The target is ribonuclease VapC from Chloroflexota.

Target sequence: MRATFDTHALIWYLLSDSRLSIVARSLLDEIFQSGDSVGIPSICLVEIVYLVEKQRVPDHTLDLLQRELRERDKFFVVVSLDEQIALRVADIDRATVPELPDRVIAATALHLGVPLITRDHKIHASGIETIW

Starting minibinder sequence: MTREEQRREFRRLLAEEGAEFEEFRRRHPAAGERLARELKSEFLSLPDYPPEQLRFLFKRQMARALRRARAAQ

Folding the sequences together gives this model.
Amino acid sequence: MRATFDTHALIWYLLSDSRLSIVARSLLDEIFQSGDSVGIPSICLVEIVYLVEKQRVPDHTLDLLQRELRERDKFFVVVSLDEQIALRVADIDRATVPELPDRVIAATALHLGVPLITRDHKIHASGIETIW
Amino acid sequence: MTREEQRREFRRLLAEEGAEFEEFRRRHPAAGERLARELKSEFLSLPDYPPEQLRFLFKRQMARALRRARAAQ
Repeated sequence: MRATFDTHALIWYLLSDSRLSIVARSLLDEIFQSGDSVGIPSICLVEIVYLVEKQRVPDHTLDLLQRELRERDKFFVVVSLDEQIALRVADIDRATVPELPDRVIAATALHLGVPLITRDHKIHASGIETIW
Repeated sequence: MTREEQRREFRRLLAEEGAEFEEFRRRHPAAGERLARELKSEFLSLPDYPPEQLRFLFKRQMARALRRARAAQ
């Protein structure tokens, strides 16, 4: 596993949205071509469901995600919010990263020991290795 | 999109993105023809997504199919 998504980076990748940085897209393409994987914190799935329900992202976003998750090559790997990751949230400073979903996402990347693909300046400021 | 429009889009994407596939087909004609039929069938089964998503999915389907076909050689 070479990297972890945040929610918006995942959405922008699935939708071919130009808001995904050239650096992030190039890394993701290289990971795909090498047969490696990218982690998806399970809370990102919950956030996408909410965003679709609020009409903040297109309805077909979940369909695109599910198509990718069904692939045998396991390019996308969902990473469960288990006891270890849940307790790792304590290592993500709440004053720096105040939102619960962002802390869980950062804790997932920290636990896996891989960079987080994110544009979020607050997560970057928390000391998490980020790519953008 | 009509079936004919879907076939036209498939041919356009294959021309634009299929250089590696054409190289494989030149080296392995029988496997290449089987691969071409599989790619066409998979593409025609896709929902009517926006063009950018169709292109993205086509490139990924192509790359995955080539990996499988090469592993079988």

None of these binders has been made or tested, so every structure and binding effect here is a prediction.

## Step 1: Position 36

What does Ala36→Gly do in the binder's second helix?

Result: The edit is predicted to be tolerated, with essentially no change. Neither residue makes steady contact with the target, so the starting design remains the baseline.

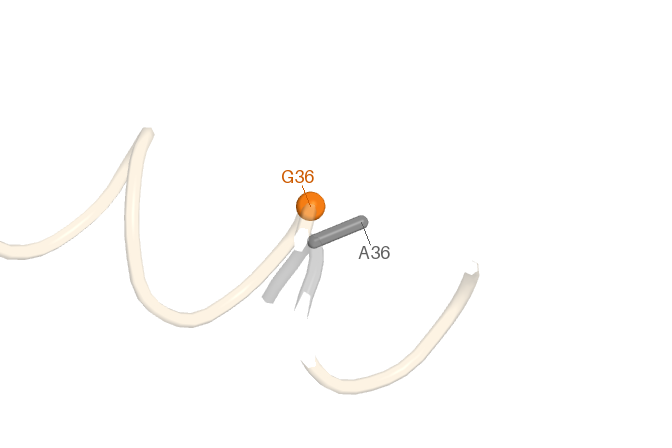
Ala36→Gly, with no target residue close enough to draw; close-ups show old side chains in gray, new ones in orange and target residues in blue. The close-ups each come from a single predicted structure, whose polar contacts are dashed; a bond that most other predictions lack is treated as absent in the text.

## Step 2: Position 64

How does Arg64→Tyr fare in the third helix?

Result: Predicted affinity falls. The arginine forms salt bridges with the target's Glu68, Glu71 and Asp73. Tyrosine keeps the packing, including against target Phe32, and hydrogen-bonds to Glu68, but a neutral ring probably cannot replace a positive charge in this acidic patch.

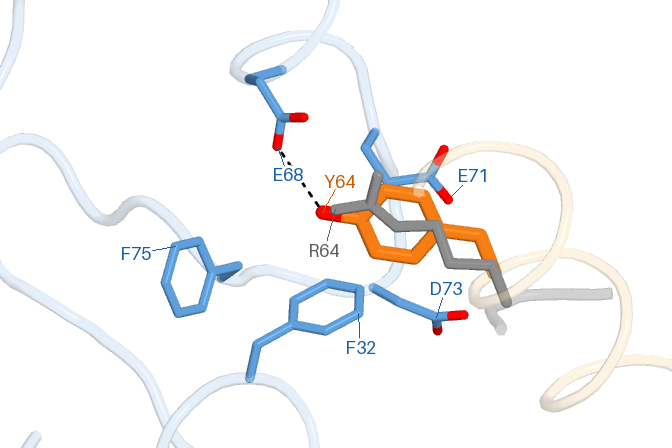
Arg64→Tyr beside target Phe32, Glu68, Glu71 and Asp73.

## Step 3: Positions 11 and 53

What about Arg11→Glu in the first helix with Gln53→Ile in the third?

Result: The predicted effect is positive, and both edits enter the baseline. Isoleucine gives up glutamine's hydrogen bond to the backbone of target Leu15 but packs against both Leu15 and Leu64. A better hydrophobic fit is plausible, though Glu11, which lies off the interface, may also contribute.

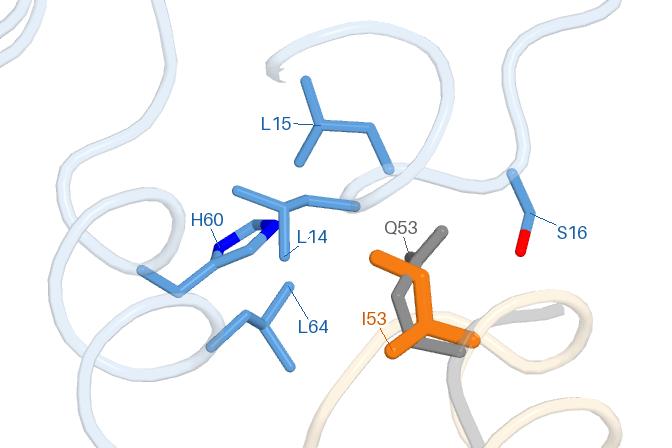
Gln53→Ile near target Leu15, His60 and Leu64.

## Step 4: Positions 47, 53 and 56

What happens with Pro47→Gly in a loop, plus Ile53→Gln and Phe56→Pro in the third helix?

Result: Predicted affinity falls sharply. Gln53 regains its hydrogen bond but loses target Leu64. Pro56 touches target Ser16 instead of Tyr13, and the binder's Arg60 loses its hydrogen bond to Tyr13. Proline may distort the helix, while glycine may loosen the loop.

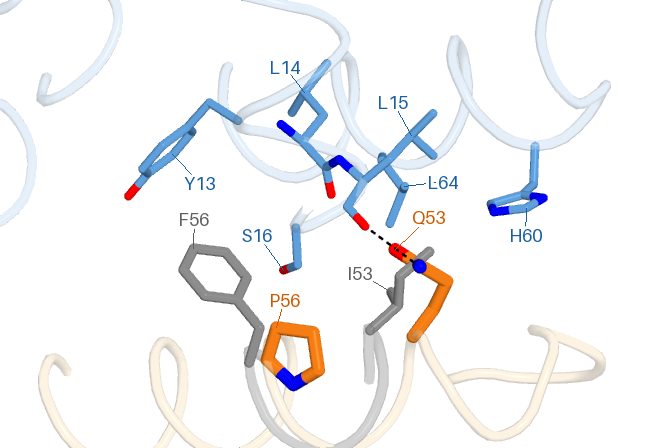
Ile53→Gln and Phe56→Pro near target Tyr13, Leu15, Ser16 and Leu64.

## Step 5: Positions 60 and 64

Can the third helix take Arg60→Thr with Arg64→Tyr?

Result: The pair is predicted to be very damaging, and no reliable binding pose emerges. In the baseline, Arg60 hydrogen-bonds to target Tyr13, lies against Phe32 and pairs with Glu68. Short, neutral threonine probably cannot do these jobs, and Arg64's charge is gone too.

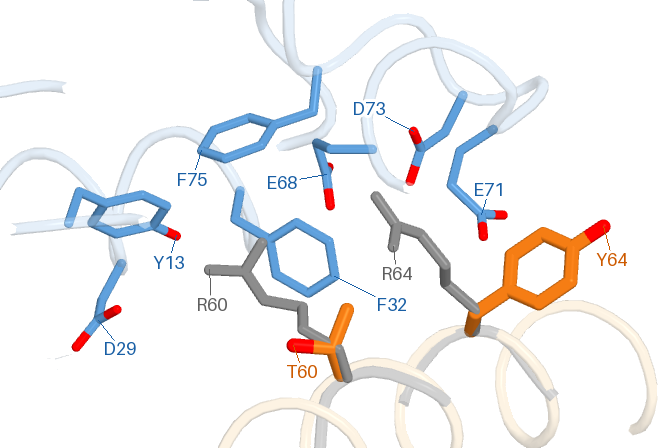
Arg60→Thr and Arg64→Tyr overlaid on the baseline pose, near target Tyr13, Phe32 and Glu68.

## Step 6: Positions 53 and 56

How do Ile53→Gln and Phe56→Pro behave with Pro47 intact?

Result: The predicted effect is negative, though milder than in step 4. Position 53 again loses target Leu64, and binder residues 56 and 60 lose their hold on Tyr13. The comparison suggests that Pro47→Gly adds its own cost, even though Pro47 only grazes target Arg67.

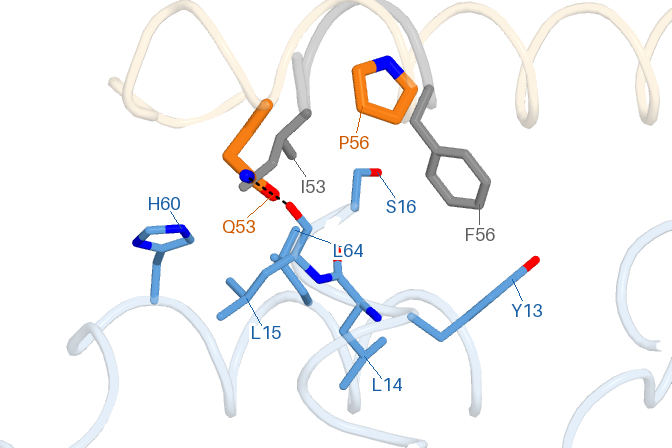
Ile53→Gln and Phe56→Pro beside target Tyr13, Ser16, His60 and Leu64.

## Step 7: Positions 52, 60 and 64

What follows from Glu52→Asn, Arg60→Leu and Arg64→Tyr, all in the third helix?

Result: Predicted affinity falls steeply, leaving the binder's placement uncertain. Glu52 only brushes target Leu15 and Ser16, so the likelier cause is losing both arginines. Leucine offers hydrophobic bulk but no charge for target Glu68.

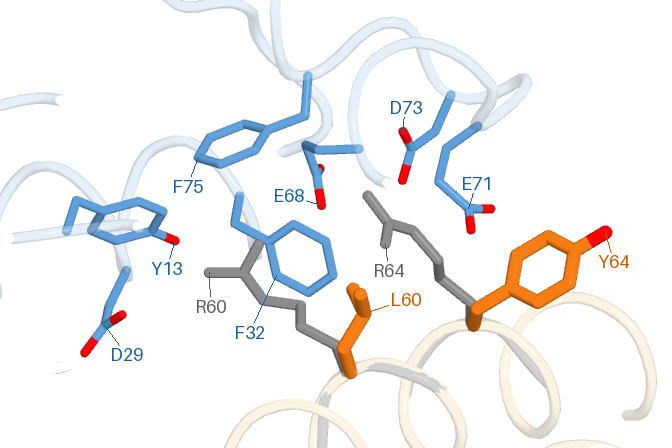
Arg60→Leu and Arg64→Tyr placed on the baseline pose, near target Phe32, Glu68 and Asp73.

## Step 8: Positions 46 and 60

How does the loop edit Leu46→Ala combine with Arg60→Tyr?

Result: The predicted effect is strongly negative, with no dependable pose even though Arg64 remains. Leu46 makes only glancing contact with target Arg67. Suspicion therefore falls on losing Arg60's salt bridge to target Glu68, although the edits are not tested separately.

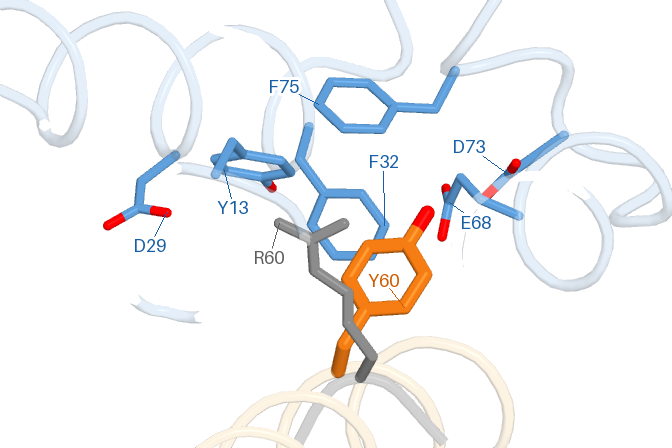
Arg60→Tyr superimposed on the baseline pose, near target Tyr13, Phe32 and Glu68.

## Step 9: Positions 41, 53 and 56

What if Ser41→Ala in the second helix accompanies Ile53→Gln and Phe56→Pro?

Result: The combination is predicted to be damaging, much like step 6. Position 41 has no steady target contact either way. Gln53 again misses target Leu64, while Pro56 leaves Tyr13 and scarcely reaches Ser16.

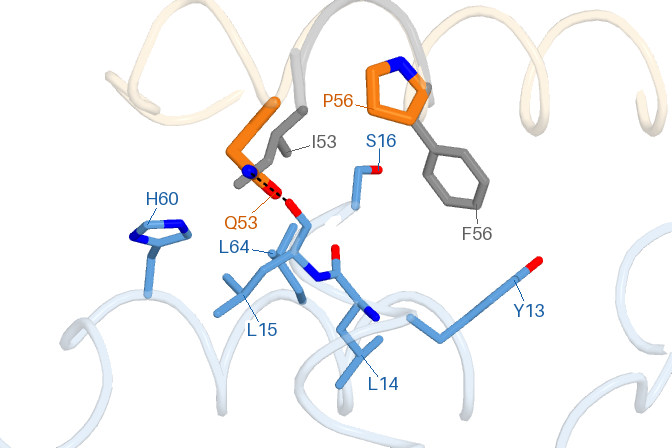
Ile53→Gln and Phe56→Pro facing target Tyr13, Leu15, Ser16 and Leu64.

## Step 10: Positions 60, 63 and 64

What do Arg60→His, Ala63→Tyr and Arg64→Tyr do to the third helix's binding face?

Result: Predicted affinity falls a long way, and the binder cannot be placed with confidence. All three original residues rest against target Phe32, so the new rings may crowd it. Histidine, shorter and mostly neutral, is also an unlikely substitute for arginine beside target Glu68.

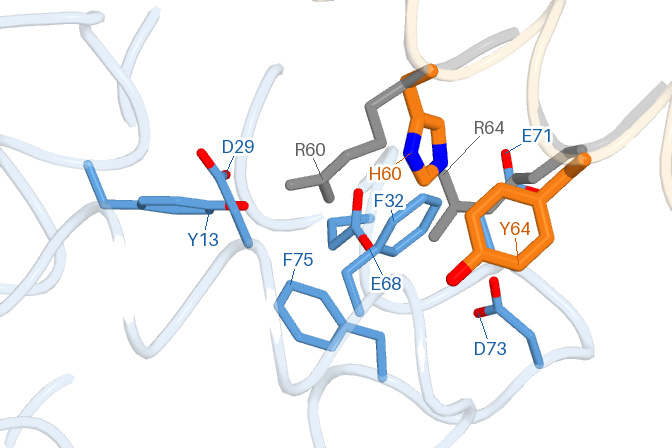
Arg60→His and Arg64→Tyr overlaid on the baseline pose, around target Phe32, Glu68 and Asp73.

## Step 11: Position 56

What does Phe56→Asp do on its own?

Result: The edit is predicted to be advantageous and joins the baseline. Phenylalanine packs on target Tyr13, whereas aspartate hydrogen-bonds to Ser16 and forms a salt bridge with Arg25. The binder's Arg60 now packs on Tyr13, and its Glu52 backbone bonds to Ser16. This site apparently rewards polar partners over aromatic bulk.

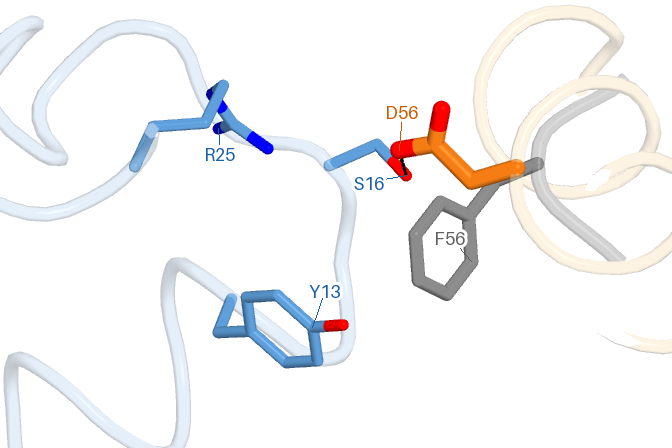
Phe56→Asp among target Tyr13, Ser16 and Arg25.

## Step 12: Position 62

How does Met62→Gln fare in the third helix?

Result: Predicted affinity falls, although neither residue steadily touches the target. The binder's Gln61 gains a hydrogen bond to target Glu71, and its Leu57 loses contact with target Leu64. These shifts do not clearly explain the outcome.

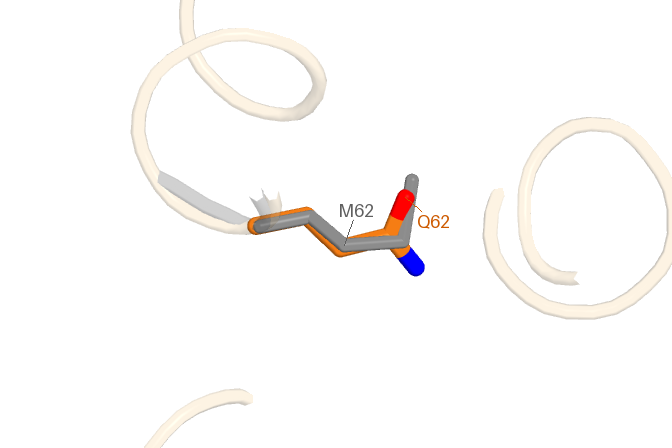
Met62→Gln, with no target residue near enough to draw.

## Step 13: Positions 56 and 67

What happens with Asp56→Asn and Arg67→Tyr in the same helix?

Result: The predicted effect is strongly negative. Asn56 keeps the hydrogen bond to target Ser16 but loses the Arg25 salt bridge. The binder's Arg67 pairs with target Asp73 and bonds to the backbone of Phe32 and Gln33, whereas tyrosine makes no lasting contact. Either lost charge could matter.

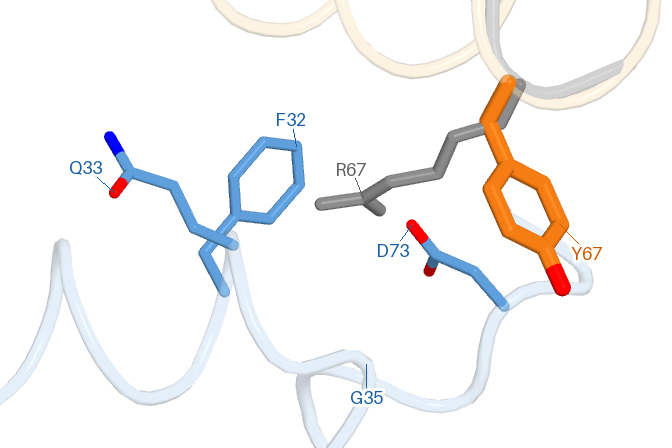
Arg67→Tyr near target Phe32, Gln33 and Asp73.

## Step 14: Positions 49, 60 and 67

What comes of Tyr49→Ser in the loop, with Arg60→Leu and Arg67→Val?

Result: The edits are predicted to be highly damaging, and the binder shifts on the target. Tyr49 packs on target His60 and Leu64 and hydrogen-bonds to Asp63 and Arg67, while serine barely reaches that Arg67. The binder's Leu60 and Val67 still pack against the target but lose the arginines' salt bridges and hydrogen bonds. Packing alone seems insufficient here.

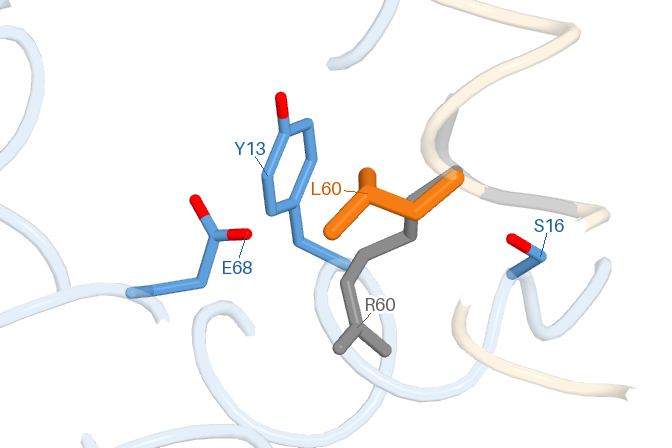
Arg60→Leu near target Tyr13, Ser16 and Glu68, with the old binder overlaid on the new pose.

## Step 15: Positions 6, 21 and 35

How do Gln6→Lys and Phe21→His in the first helix, with Leu35→Val in the second, affect the design?

Result: Predicted affinity rises, and all three edits enter the baseline. None of these positions steadily contacts the target. The binder's Gln61 gains a bond to target Glu71 and its Leu57 leaves target Leu64, but step 12 shows the same shifts with the opposite outcome. The contacts leave this gain unexplained.

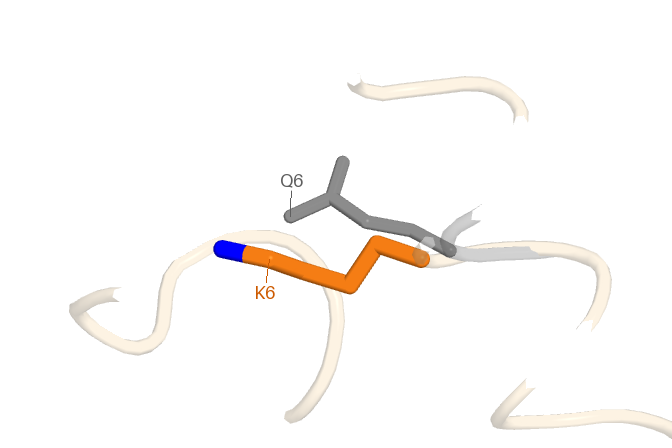
Gln6→Lys, with no target residue within drawing range.

## Step 16: Position 64

What does reversing the charge with Arg64→Glu do?

Result: The edit is predicted to be severely damaging, and no credible pose remains. Glutamate puts a negative charge where arginine pairs with target Glu68, Glu71 and Asp73. Repulsion would explain why it costs more than neutral tyrosine does in step 2.

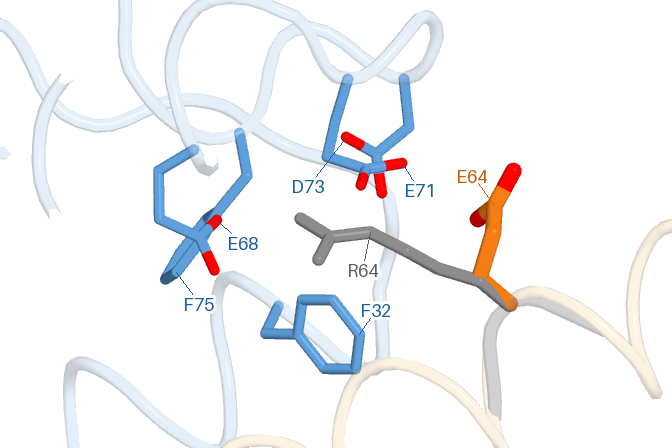
Arg64→Glu placed on the baseline pose, facing target Glu68, Glu71 and Asp73.

## Step 17: Positions 46 and 61

What about Leu46→Arg in the loop with Gln61→Arg in the third helix?

Result: Predicted affinity falls heavily. Arg61 turns a hydrogen bond with target Glu71 into a salt bridge, and the binder's Glu42 no longer sits close to that like charge. Both changes look favorable, so they do not explain the loss. Arg46 loses leucine's faint contact with target Arg67 and might repel it or unsettle the loop.

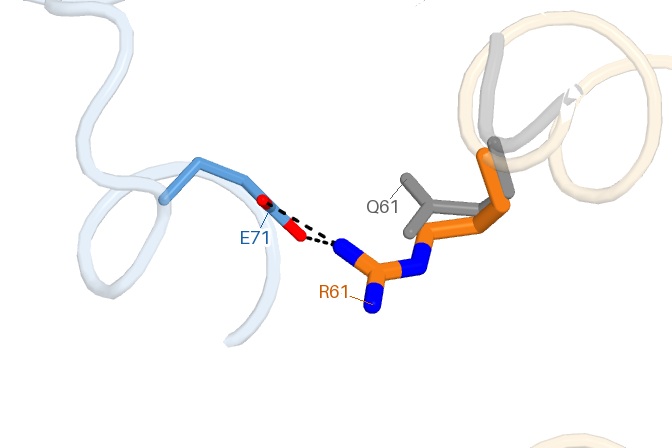
Gln61→Arg beside target Glu71.

## Step 18: Position 53

How does Ile53→Arg fare alone?

Result: The predicted effect is strongly negative. Arginine still packs on target Leu15 and Leu64, but the binder's Glu52 loses its packing and backbone bond with target Ser16. A long, charged side chain probably suits this hydrophobic spot poorly and disturbs its neighbor.

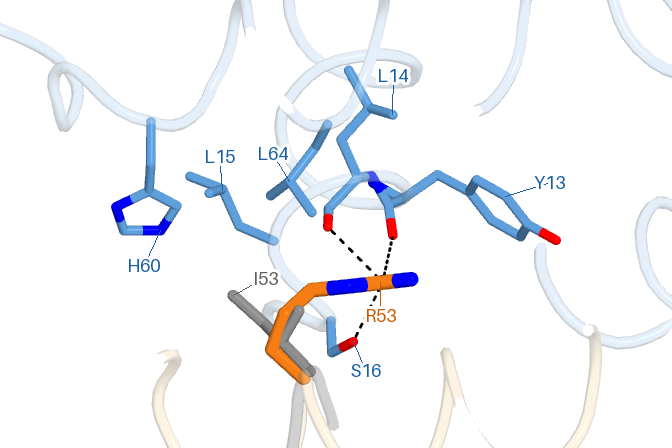
Ile53→Arg near target Leu15, Ser16 and Leu64.

## The final design

The best design is the baseline from step 15, carrying Gln6→Lys, Arg11→Glu, Phe21→His, Leu35→Val, Gln53→Ile and Phe56→Asp. Its predicted affinity is far above the start's, and its interface is modelled with confidence.

Final sequence: MTREEKRREFERLLAEEGAEHEEFRRRHPAAGERVARELKSEFLSLPDYPPEILRDLFKRQMARALRRARAAQ

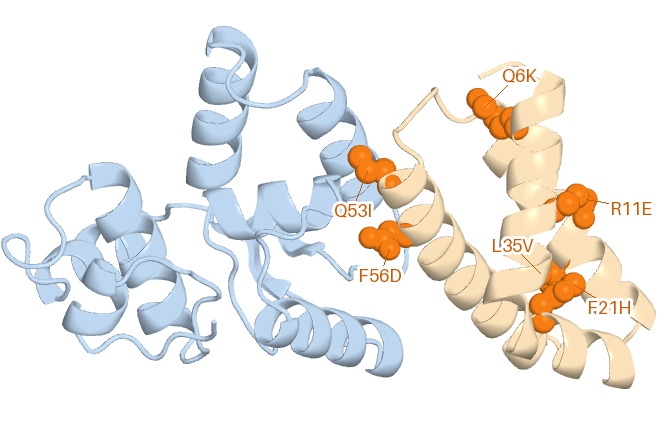
The final complex, with the target in pale blue, the binder in pale orange and side chains that differ from the start as orange spheres.

The predictions favor a third helix that presents Arg60, Arg64 and Arg67 to the target's acidic Glu68, Glu71 and Asp73, with small Ala63 against target Phe32. The evidence is cleanest for Arg64, since the others change only alongside further edits. Earlier in that helix, they favor hydrophobic isoleucine at 53 against target Leu15 and Leu64, and aspartate at 56 for target Ser16 and Arg25. In the loop, Tyr49 supplies both packing and hydrogen bonds.

The predictions disfavor neutralizing or reversing those arginines, putting arginine at 53, and combining glutamine at 53 with proline at 56. They also suggest caution with the binder's Leu46, Pro47 and Met62, which appear to matter despite little or no target contact.